Q: The target is a DUF1905 domain-containing protein, or one domain of it, with this sequence: MEFVVKVHKLGINPCVDVPERIVNALLRDAKKQSGPVQVKGTLDGAAFETSVVKYSGGWRLYLNTQMRKDAGVDVGDTVHFTLQYDPVPRVRVPPMPETLRVALAKNKYAKERWHLQPRSRRKEILAYLNSLKTKESLERNVCKIIKMLVK

The starting minibinder has this sequence: SSEVERLQKELKEKTKEMKELYNQGKILEAKKVGEKIMPIIDELEKRGATEGLPEVMNFLIKLFQ

The predicted pose of the binder on its target:
């Protein structure tokens, strides 16, 4: 499905309004009556994955910084979308703390072993590290993780 | 009104639950709670009770991207 639309802002968030005919097709494809719908497509030819959500009386597709950079677009531009329902569930992995990223960059063997860990294991470790409240605790636990990886 | 107060209480409780699930790495479960939050936000907005809604919506935008 294709449409042409102007990029605007809701508060601080750049977005576009999705035509109701396209929303109705997306909801039918998702077998949903309402709520966020996962989509994939192109924005001026640049590929993206996101969701269409209802907010403030309309259906919105938000353009994050990466999407705008990839497509070379910004608020006020008229842009061309291709859009379709994406049935594949997306699990966002918690962010990697800088302390872990630096530690892995210094140890290629640990870095390779990190990427060999099951995805669920990496997710658990990242969630735990992000829960830590002090730099000392984070550093201590990153050290333990590096030692475990190189065993 | 009492309906607005009920919705605000429900929003606060579900937002806490969603954020706790997210922090535990339970992203799909956090998304399911977020889906229940969106109609609450819509109703509060229709009733003019918009305090705190932008912060919750900003979290939801990130969650669903």
């Amino acid at each position: 499905m294709e449409f042409v639309v102007k990029v605007h802002k809701l508060g601080i968030n750049p977005c576009v309004d999705v035509p109701e005919r396209i929303v109705n097709a997306l909801l039918r494809d998702a077998k949903k009556q309402s709520g966020p719908v996962q989509v994939k497509g192109t924005l001026d030819g640049a590929a993206f994955e996101t969701s269409v959500v209802k907010y403030s009386g309309g259906w919105r597709l938000y353009l994050n910084t990466q999407m705008r950079k990839d497509a070379g677009v910004d608020v006020g531009d008229t842009v061309h979308f291709t859009l379709q329902y994406d049935p594949v569930p997306r699990v966002r992995v918690p962010p990697m703390p800088e302390t872990l990223r630096v530690a892995l960059a210094k140890n290629k063997y640990a870095k390779e072993r990190w990427h060999l860990q099951p995805r669920s294991r990496r997710k658990e470790i990242l969630a735990y590290l992000n829960s830590l409240k002090t730099k000392e605790s984070l550093e201590r636990n990153v050290c333990k993780i590096i030692k475990m990886l190189v065993k | 009104s009492s309906e607005v107060e009920r919705l605000q209480k429900e929003l606060k409780e579900k937002t806490k639950e969603m954020k706790e699930l997210y922090n535990q790495g339970k992203i799909l479960e956090a998304k399911k709670v977020g889906e229940k939050i969106m109609p609450i936000i819509d109703e509060l907005e229709k009733r003019g009770a918009t305090e705190g809604l932008p912060e919750v919506m900003n979290f939801l935008i990130k969650l669903f991207q």

Where do they meet?

A: The binder's second and third helices cover a patch formed by the target's Pro36, Val53, Tyr55 and Tyr62. Around it lie polar target residues, including Asn13, Lys32, Ser51, Ser56, Asn64 and Arg92. All structures here are predicted, and every verdict on binding is computed from them, not measured.

Q: What happens with K31Q and D42E together? In the binder's second helix, Lys31 hydrogen-bonds to the backbone of target Arg90, while Asp42 only grazes target Gly57.

A: The modelled interface improves, and this variant becomes the reference for comparison. Glu42 lies against target Lys54 and forms a salt bridge with it. Gln31 gives up the hydrogen bond and just brushes Arg92, and binder Leu28 leaves target Val91. The new charge pair may help, but neither change is tested alone here.

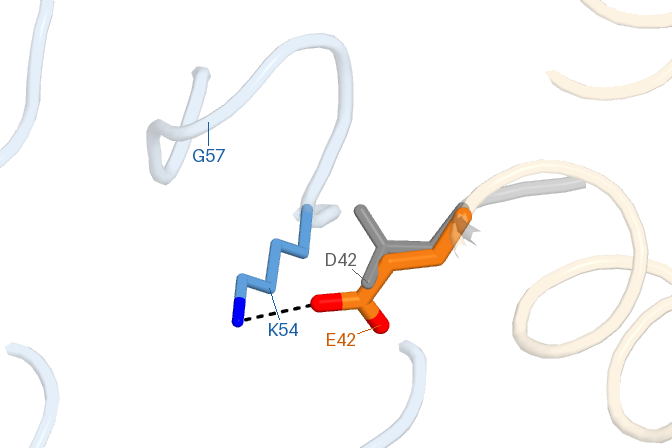
D42E beside target Lys54 and Gly57, with the old side chain gray, the new one orange and the target's residues blue. Dashes in these pictures mark polar contacts in a single prediction; a bond that most other predictions lack is treated as absent in the text.

Q: And P39D? Binder Pro39, in the same helix, has no lasting contact with the target.

A: It brings a predicted gain and joins the reference. Asp39 makes no lasting contact either, and binder Glu45 stops packing against target Ser56, so contacts do not explain the result. Proline lacks the backbone NH that a helix uses for hydrogen bonding, so replacing it may steady the helix.

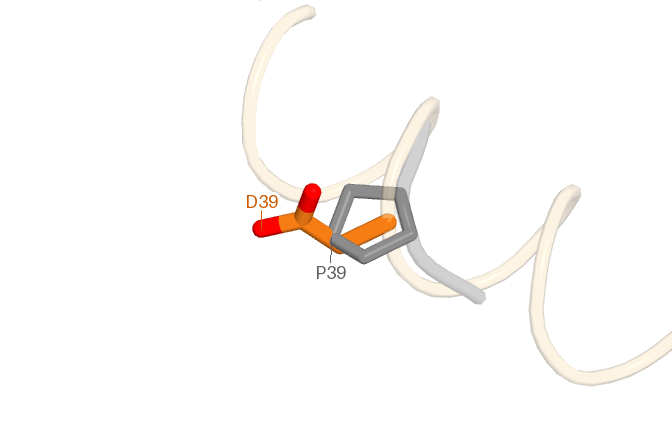
P39D, with no target residue near enough to be drawn.

Q: What about E35K with M57F? Binder Glu35 pairs with target Lys32 and rests on Pro36; Met57, in the third helix, lies against target Val53 and Tyr55.

A: The predicted loss is large. Lys35 still touches Pro36 but puts a positive charge near Lys32. Phe57 adds contact with target Tyr62, while binder Glu45 loses its contacts with Tyr55 and the Ser56 backbone. Charge repulsion and crowding by the ring are both plausible, and this variant cannot separate them.

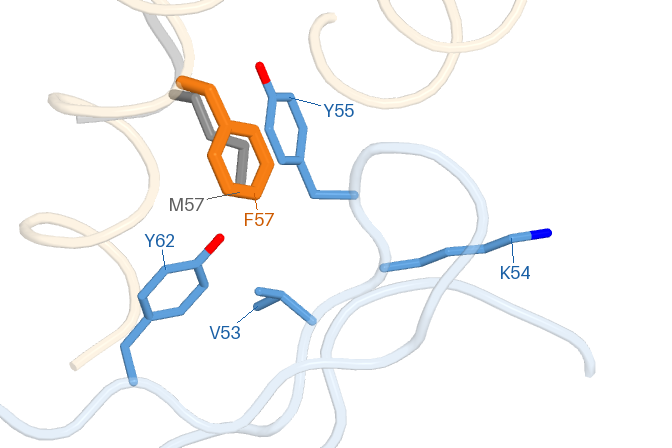
M57F with target Val53, Lys54, Tyr55 and Tyr62.

Q: How does F64L fare? Phe64, near the binder's end, packs against target Pro36, and its backbone hydrogen-bonds to Ser51.

A: The modelled interface deteriorates sharply. Leu64 keeps both interactions, though binder Met38 loses touch with Pro36. Leucine may fill this space less well than a broad, flat ring.

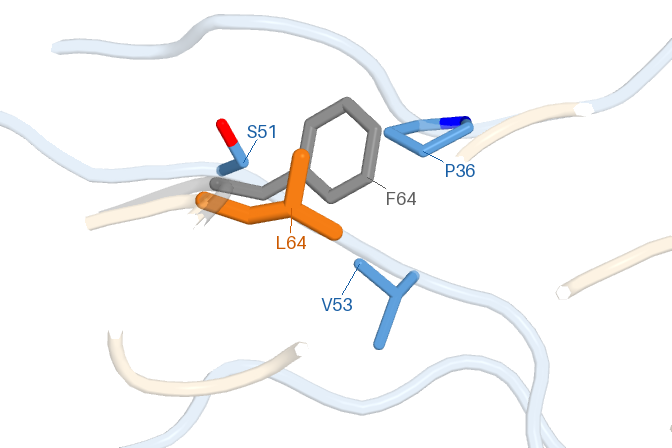
F64L with target Pro36, Ser51 and Val53.

Q: And F64I, putting a different branched side chain in place of that ring on Pro36?

A: This too is predicted to be very damaging. Ile64 leaves Pro36 for target Ser51 and Val53, and its backbone hydrogen-bonds to Ser51 and Arg92. Those contacts apparently cannot replace the ring's fit, so Phe64 stays.

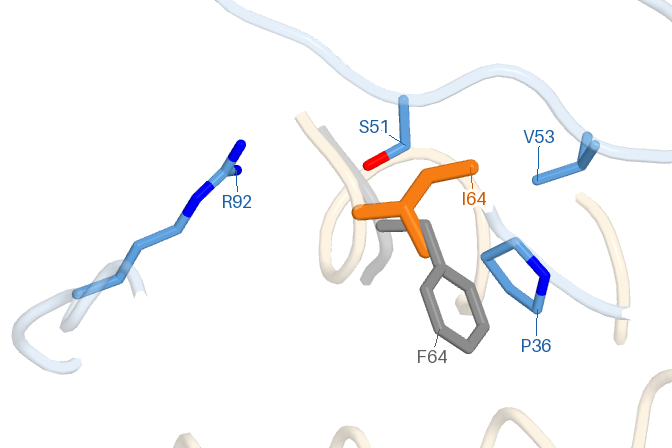
F64I with target Pro36, Ser51, Val53 and Arg92.

Q: What does I27V do? Ile27, early in the binder's second helix, leans on target Arg92.

A: It is predicted to be tolerated, without a gain, so the reference stands. Val27 also leans on Arg92, which suggests that isoleucine's extra carbon adds little.

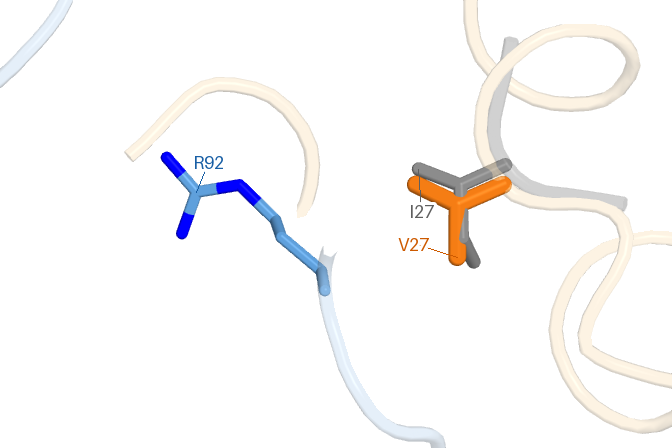
I27V with target Arg92.

Q: What about M38F? Met38, in the binder's second helix, sits on target Pro36 and Val53.

A: The change is predicted to be advantageous and is carried forward. Phe38 touches the same residues, although binder Tyr22 loses contact with target Pro95. A rigid ring probably covers this nonpolar surface more fully than flexible methionine.

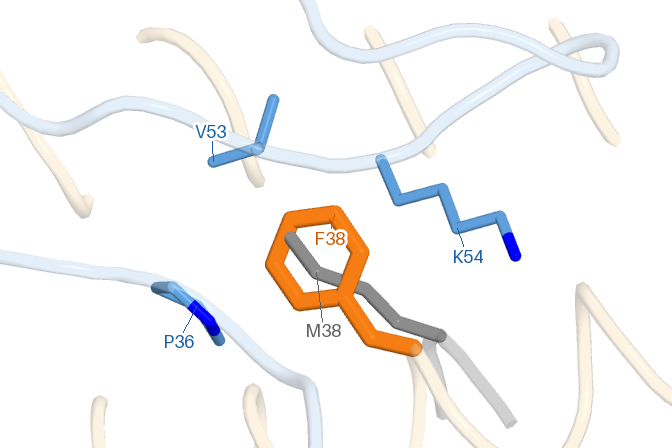
M38F with target Pro36, Val53 and Lys54.

Q: With Phe38 in place, what does F64L do? Phe64 still touches target Pro36 and bonds to Ser51 through its backbone.

A: Again there is a large predicted loss. Leu64 stays on Pro36, while its backbone hydrogen bond moves to target Arg92. The ring at 38 does not seem to make up for removing the one at 64.

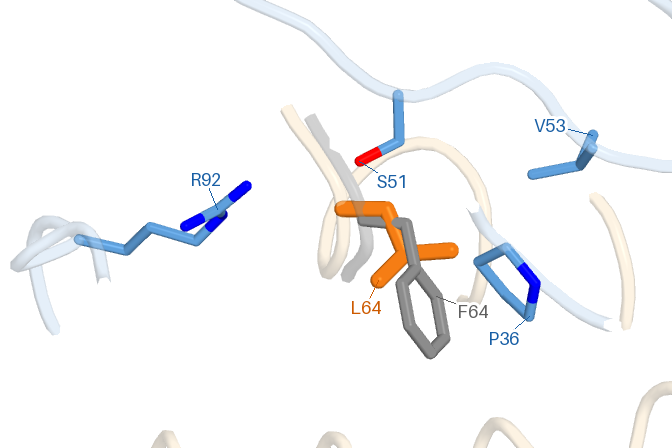
F64L with target Pro36, Ser51, Val53 and Arg92.

Q: And E29Y? Glu29, in the binder's second helix, makes no persistent target contact.

A: The modelled interface is essentially unchanged, and Glu29 stays. Tyr29 finds no steady partner either, so its ring presumably has little to contribute.

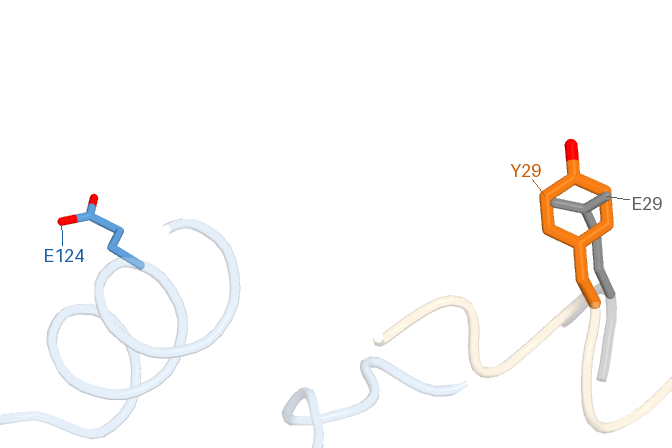
E29Y with target Glu124.

Q: What about L53V? The binder's Leu53, in its third helix, only skims target Tyr55.

A: The prediction is about level, so the change is not kept. Val53 of the binder does pack against Tyr55, but that contact may be too peripheral to matter.

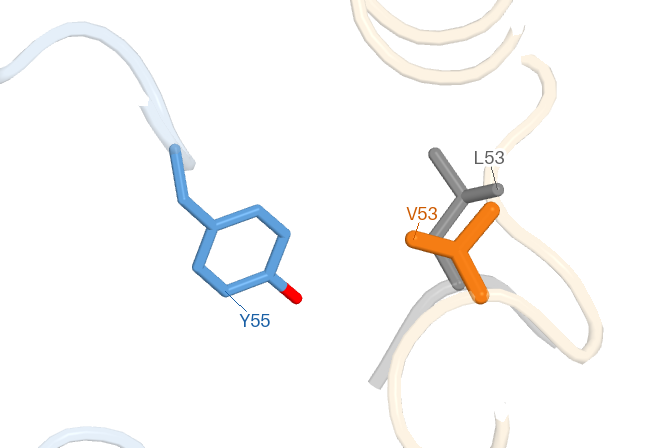
L53V with target Tyr55.

Q: How does N58L fare? Binder Asn58, further along that helix, hydrogen-bonds to target Asn13.

A: It is predicted to be tolerated, leaving the reference as it is. Leu58 packs against target Ile12 instead, and binder Tyr22 regains Pro95. Nonpolar contact may roughly offset the missing hydrogen bond.

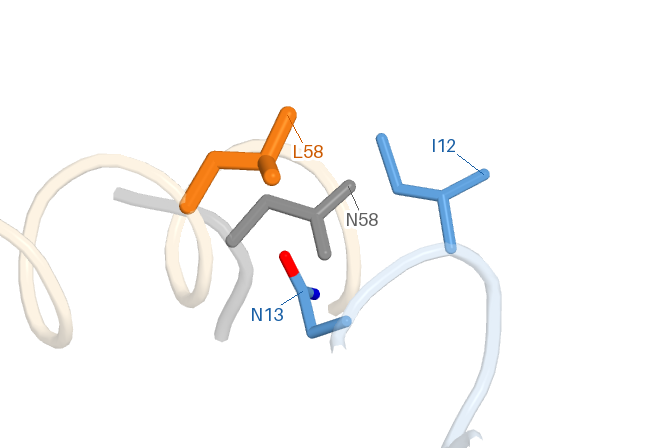
N58L with target Ile12 and Asn13.

Q: What about I27G with F64M? In this reference, binder Ile27 brushes target Lys123, and Phe64 holds its contacts with Pro36 and Ser51.

A: The modelled interface deteriorates. Gly27 only grazes target Arg92, and Met64 lies on Ser51 and Val53, away from Pro36. Binder Tyr22 and Met57 pick up target Pro95 and Tyr62, respectively. Losing the ring fits the other results at 64, but glycine can also weaken a helix, so the cause is uncertain.

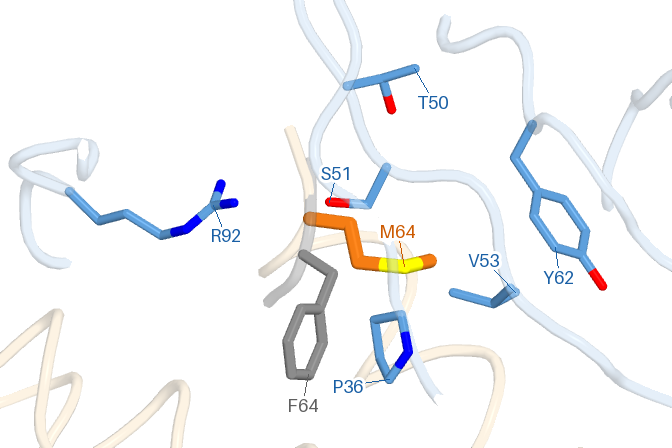
F64M with target Pro36, Thr50, Ser51, Val53, Tyr62 and Arg92.

Q: And E45D? Glu45, late in the binder's second helix, rests on target Tyr55 and hydrogen-bonds to the Ser56 backbone.

A: There is no clear predicted gain or loss, and Glu45 stays. Asp45 keeps the hydrogen bond without the Tyr55 packing, while binder Tyr22 touches Pro95. Either acid seems able to serve here.

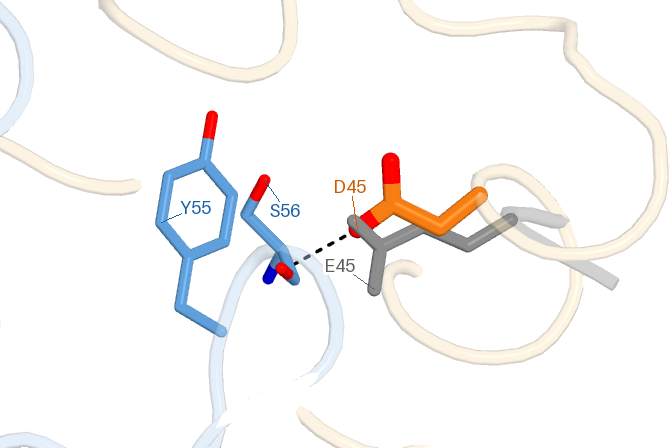
E45D with target Tyr55 and Ser56.

Q: What does F38Q do, given that binder Phe38 covers target Pro36 and Val53?

A: It is predicted to be severely damaging. Gln38 keeps Pro36 and hydrogen-bonds to the Lys54 backbone, but leaves Val53, which binder Met57 now touches. Binder Glu42 and Glu45 stop packing against Lys54 and Tyr55. With phenylalanine ahead of methionine and far ahead of glutamine, this spot appears to favor nonpolar bulk over a hydrogen bond.

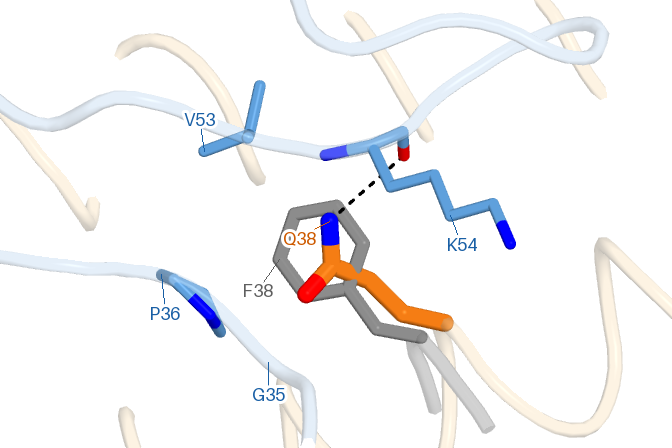
F38Q with target Gly35, Pro36, Val53 and Lys54.

Q: What about M57Y? Binder Met57 now packs against target Tyr55.

A: The result is a predicted loss. Tyr57 touches target Val53, Tyr55 and Tyr62, and hydrogen-bonds to Tyr62. However, binder Glu45 leaves Tyr55, and binder Gln65 loses both its bond to the Tyr62 backbone and its packing on Asn64. The ring may push neighbors out of place where methionine can bend to fit.

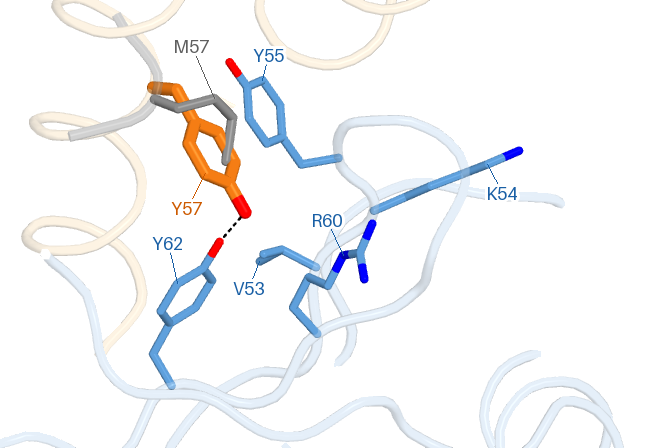
M57Y with target Val53, Lys54, Tyr55, Arg60 and Tyr62.

Q: And E35D? Binder Glu35 has its salt bridge to target Lys32 and its contact with Pro36.

A: The modelled interface holds about steady, so Glu35 remains. The shorter Asp35 loses the salt bridge and only brushes Pro36, suggesting that the bridge itself is dispensable.

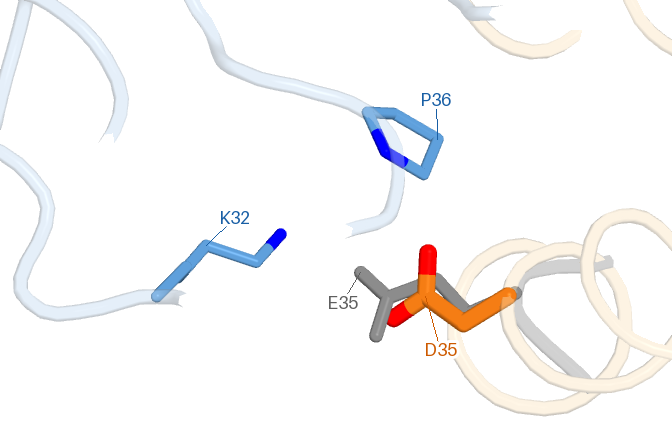
E35D with target Lys32 and Pro36.

Q: What if E35W replaces that same glutamate beside Lys32 and Pro36?

A: That is predicted to be damaging. Trp35 packs against Pro36 without a salt bridge, and binder Tyr22 touches Pro95. Since aspartate manages without the bridge, the likelier cause is too much bulk or the loss of negative charge near Lys32.

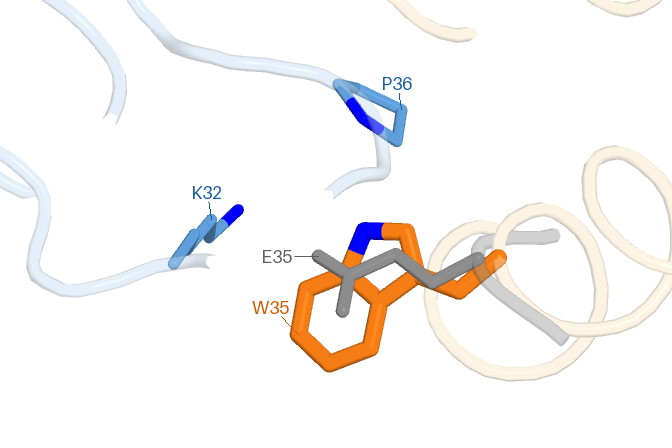
E35W with target Lys32 and Pro36.

Q: How does Q24N fare? Gln24, in the binder's first helix, lightly touches target Glu124 and Ala127.

A: It is predicted to be tolerated but is not adopted. Asn24 skims target Ala127, Asn130 and Ser131, and binder Tyr22 again touches Pro95. Such glancing contacts probably count for little.

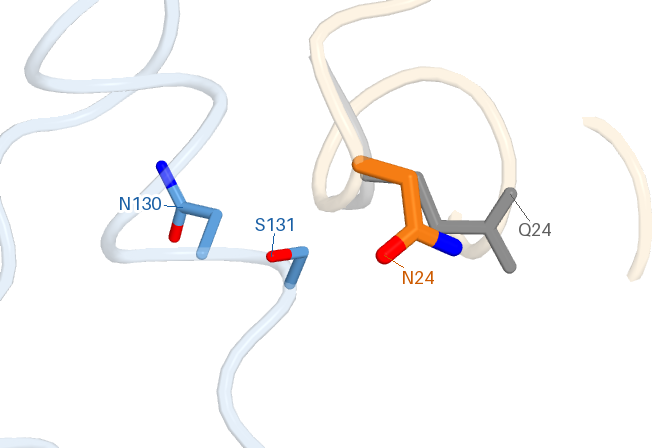
Q24N with target Asn130 and Ser131.

Q: What about E42D, restoring the original residue? Binder Glu42 packs against target Lys54 and forms a salt bridge with it.

A: The prediction hardly moves, and Glu42 stays. Asp42 keeps the salt bridge but not the packing, and binder Gln65 loses its bond to the Tyr62 backbone. Either acid can reach Lys54 in this setting, so glutamate's length cannot simply be credited with the earlier gain from K31Q and D42E.

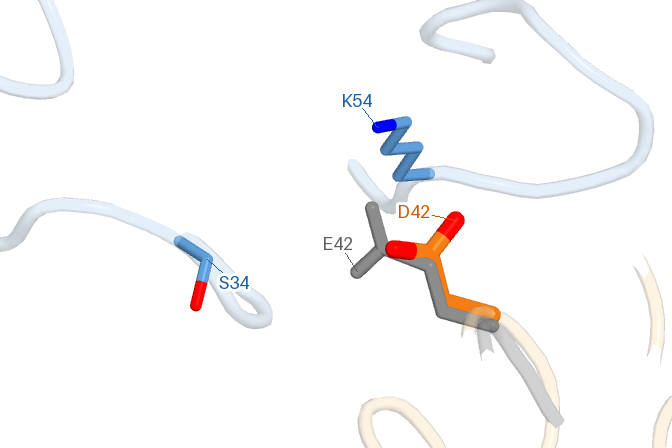
E42D with target Ser34 and Lys54.

Q: Which design comes out best overall?

A: The one carrying K31Q, M38F, P39D and D42E. Its modelled interface is far better than the starting one and is predicted with confidence. Its sequence is: SSEVERLQKELKEKTKEMKELYNQGKILEAQKVGEKIFDIIEELEKRGATEGLPEVMNFLIKLFQ

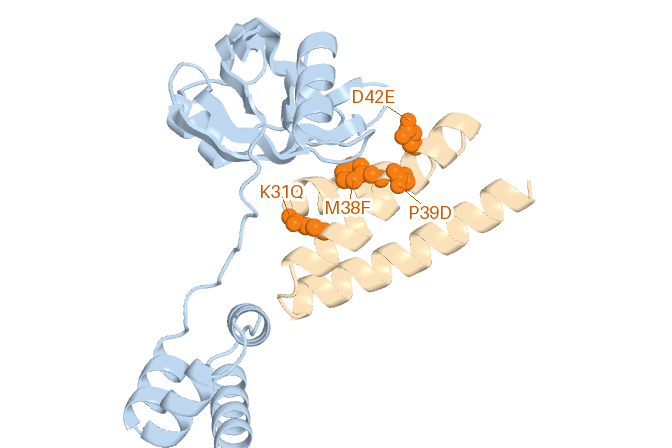
The final complex, with the target pale blue, the binder pale orange and the side chains that differ from the start as orange spheres.

Q: So what does this target want from a binder?

A: Above all, the predictions favor phenylalanine at binder positions 38 and 64, both against target Pro36, with Phe38 also covering Val53. They favor flexible Met57 against Tyr55, and aspartate over proline at 39. Binder Ile41 on Tyr55, Ile61 on Asn13 and Tyr62, and Gln65 by Tyr62, Asn64 and Arg92 complete the interface, though none of them is varied.

Around that core, acids of either length suit binder positions 35, 42 and 45, near target Lys32, Lys54 and Ser56, and position 58 accepts asparagine or leucine. The predictions argue against an aliphatic replacement at 64, glutamine at 38, tyrosine at 57, and tryptophan or possibly lysine at 35. Added contacts do not reliably bring a predicted gain, especially when they come at the expense of neighboring ones.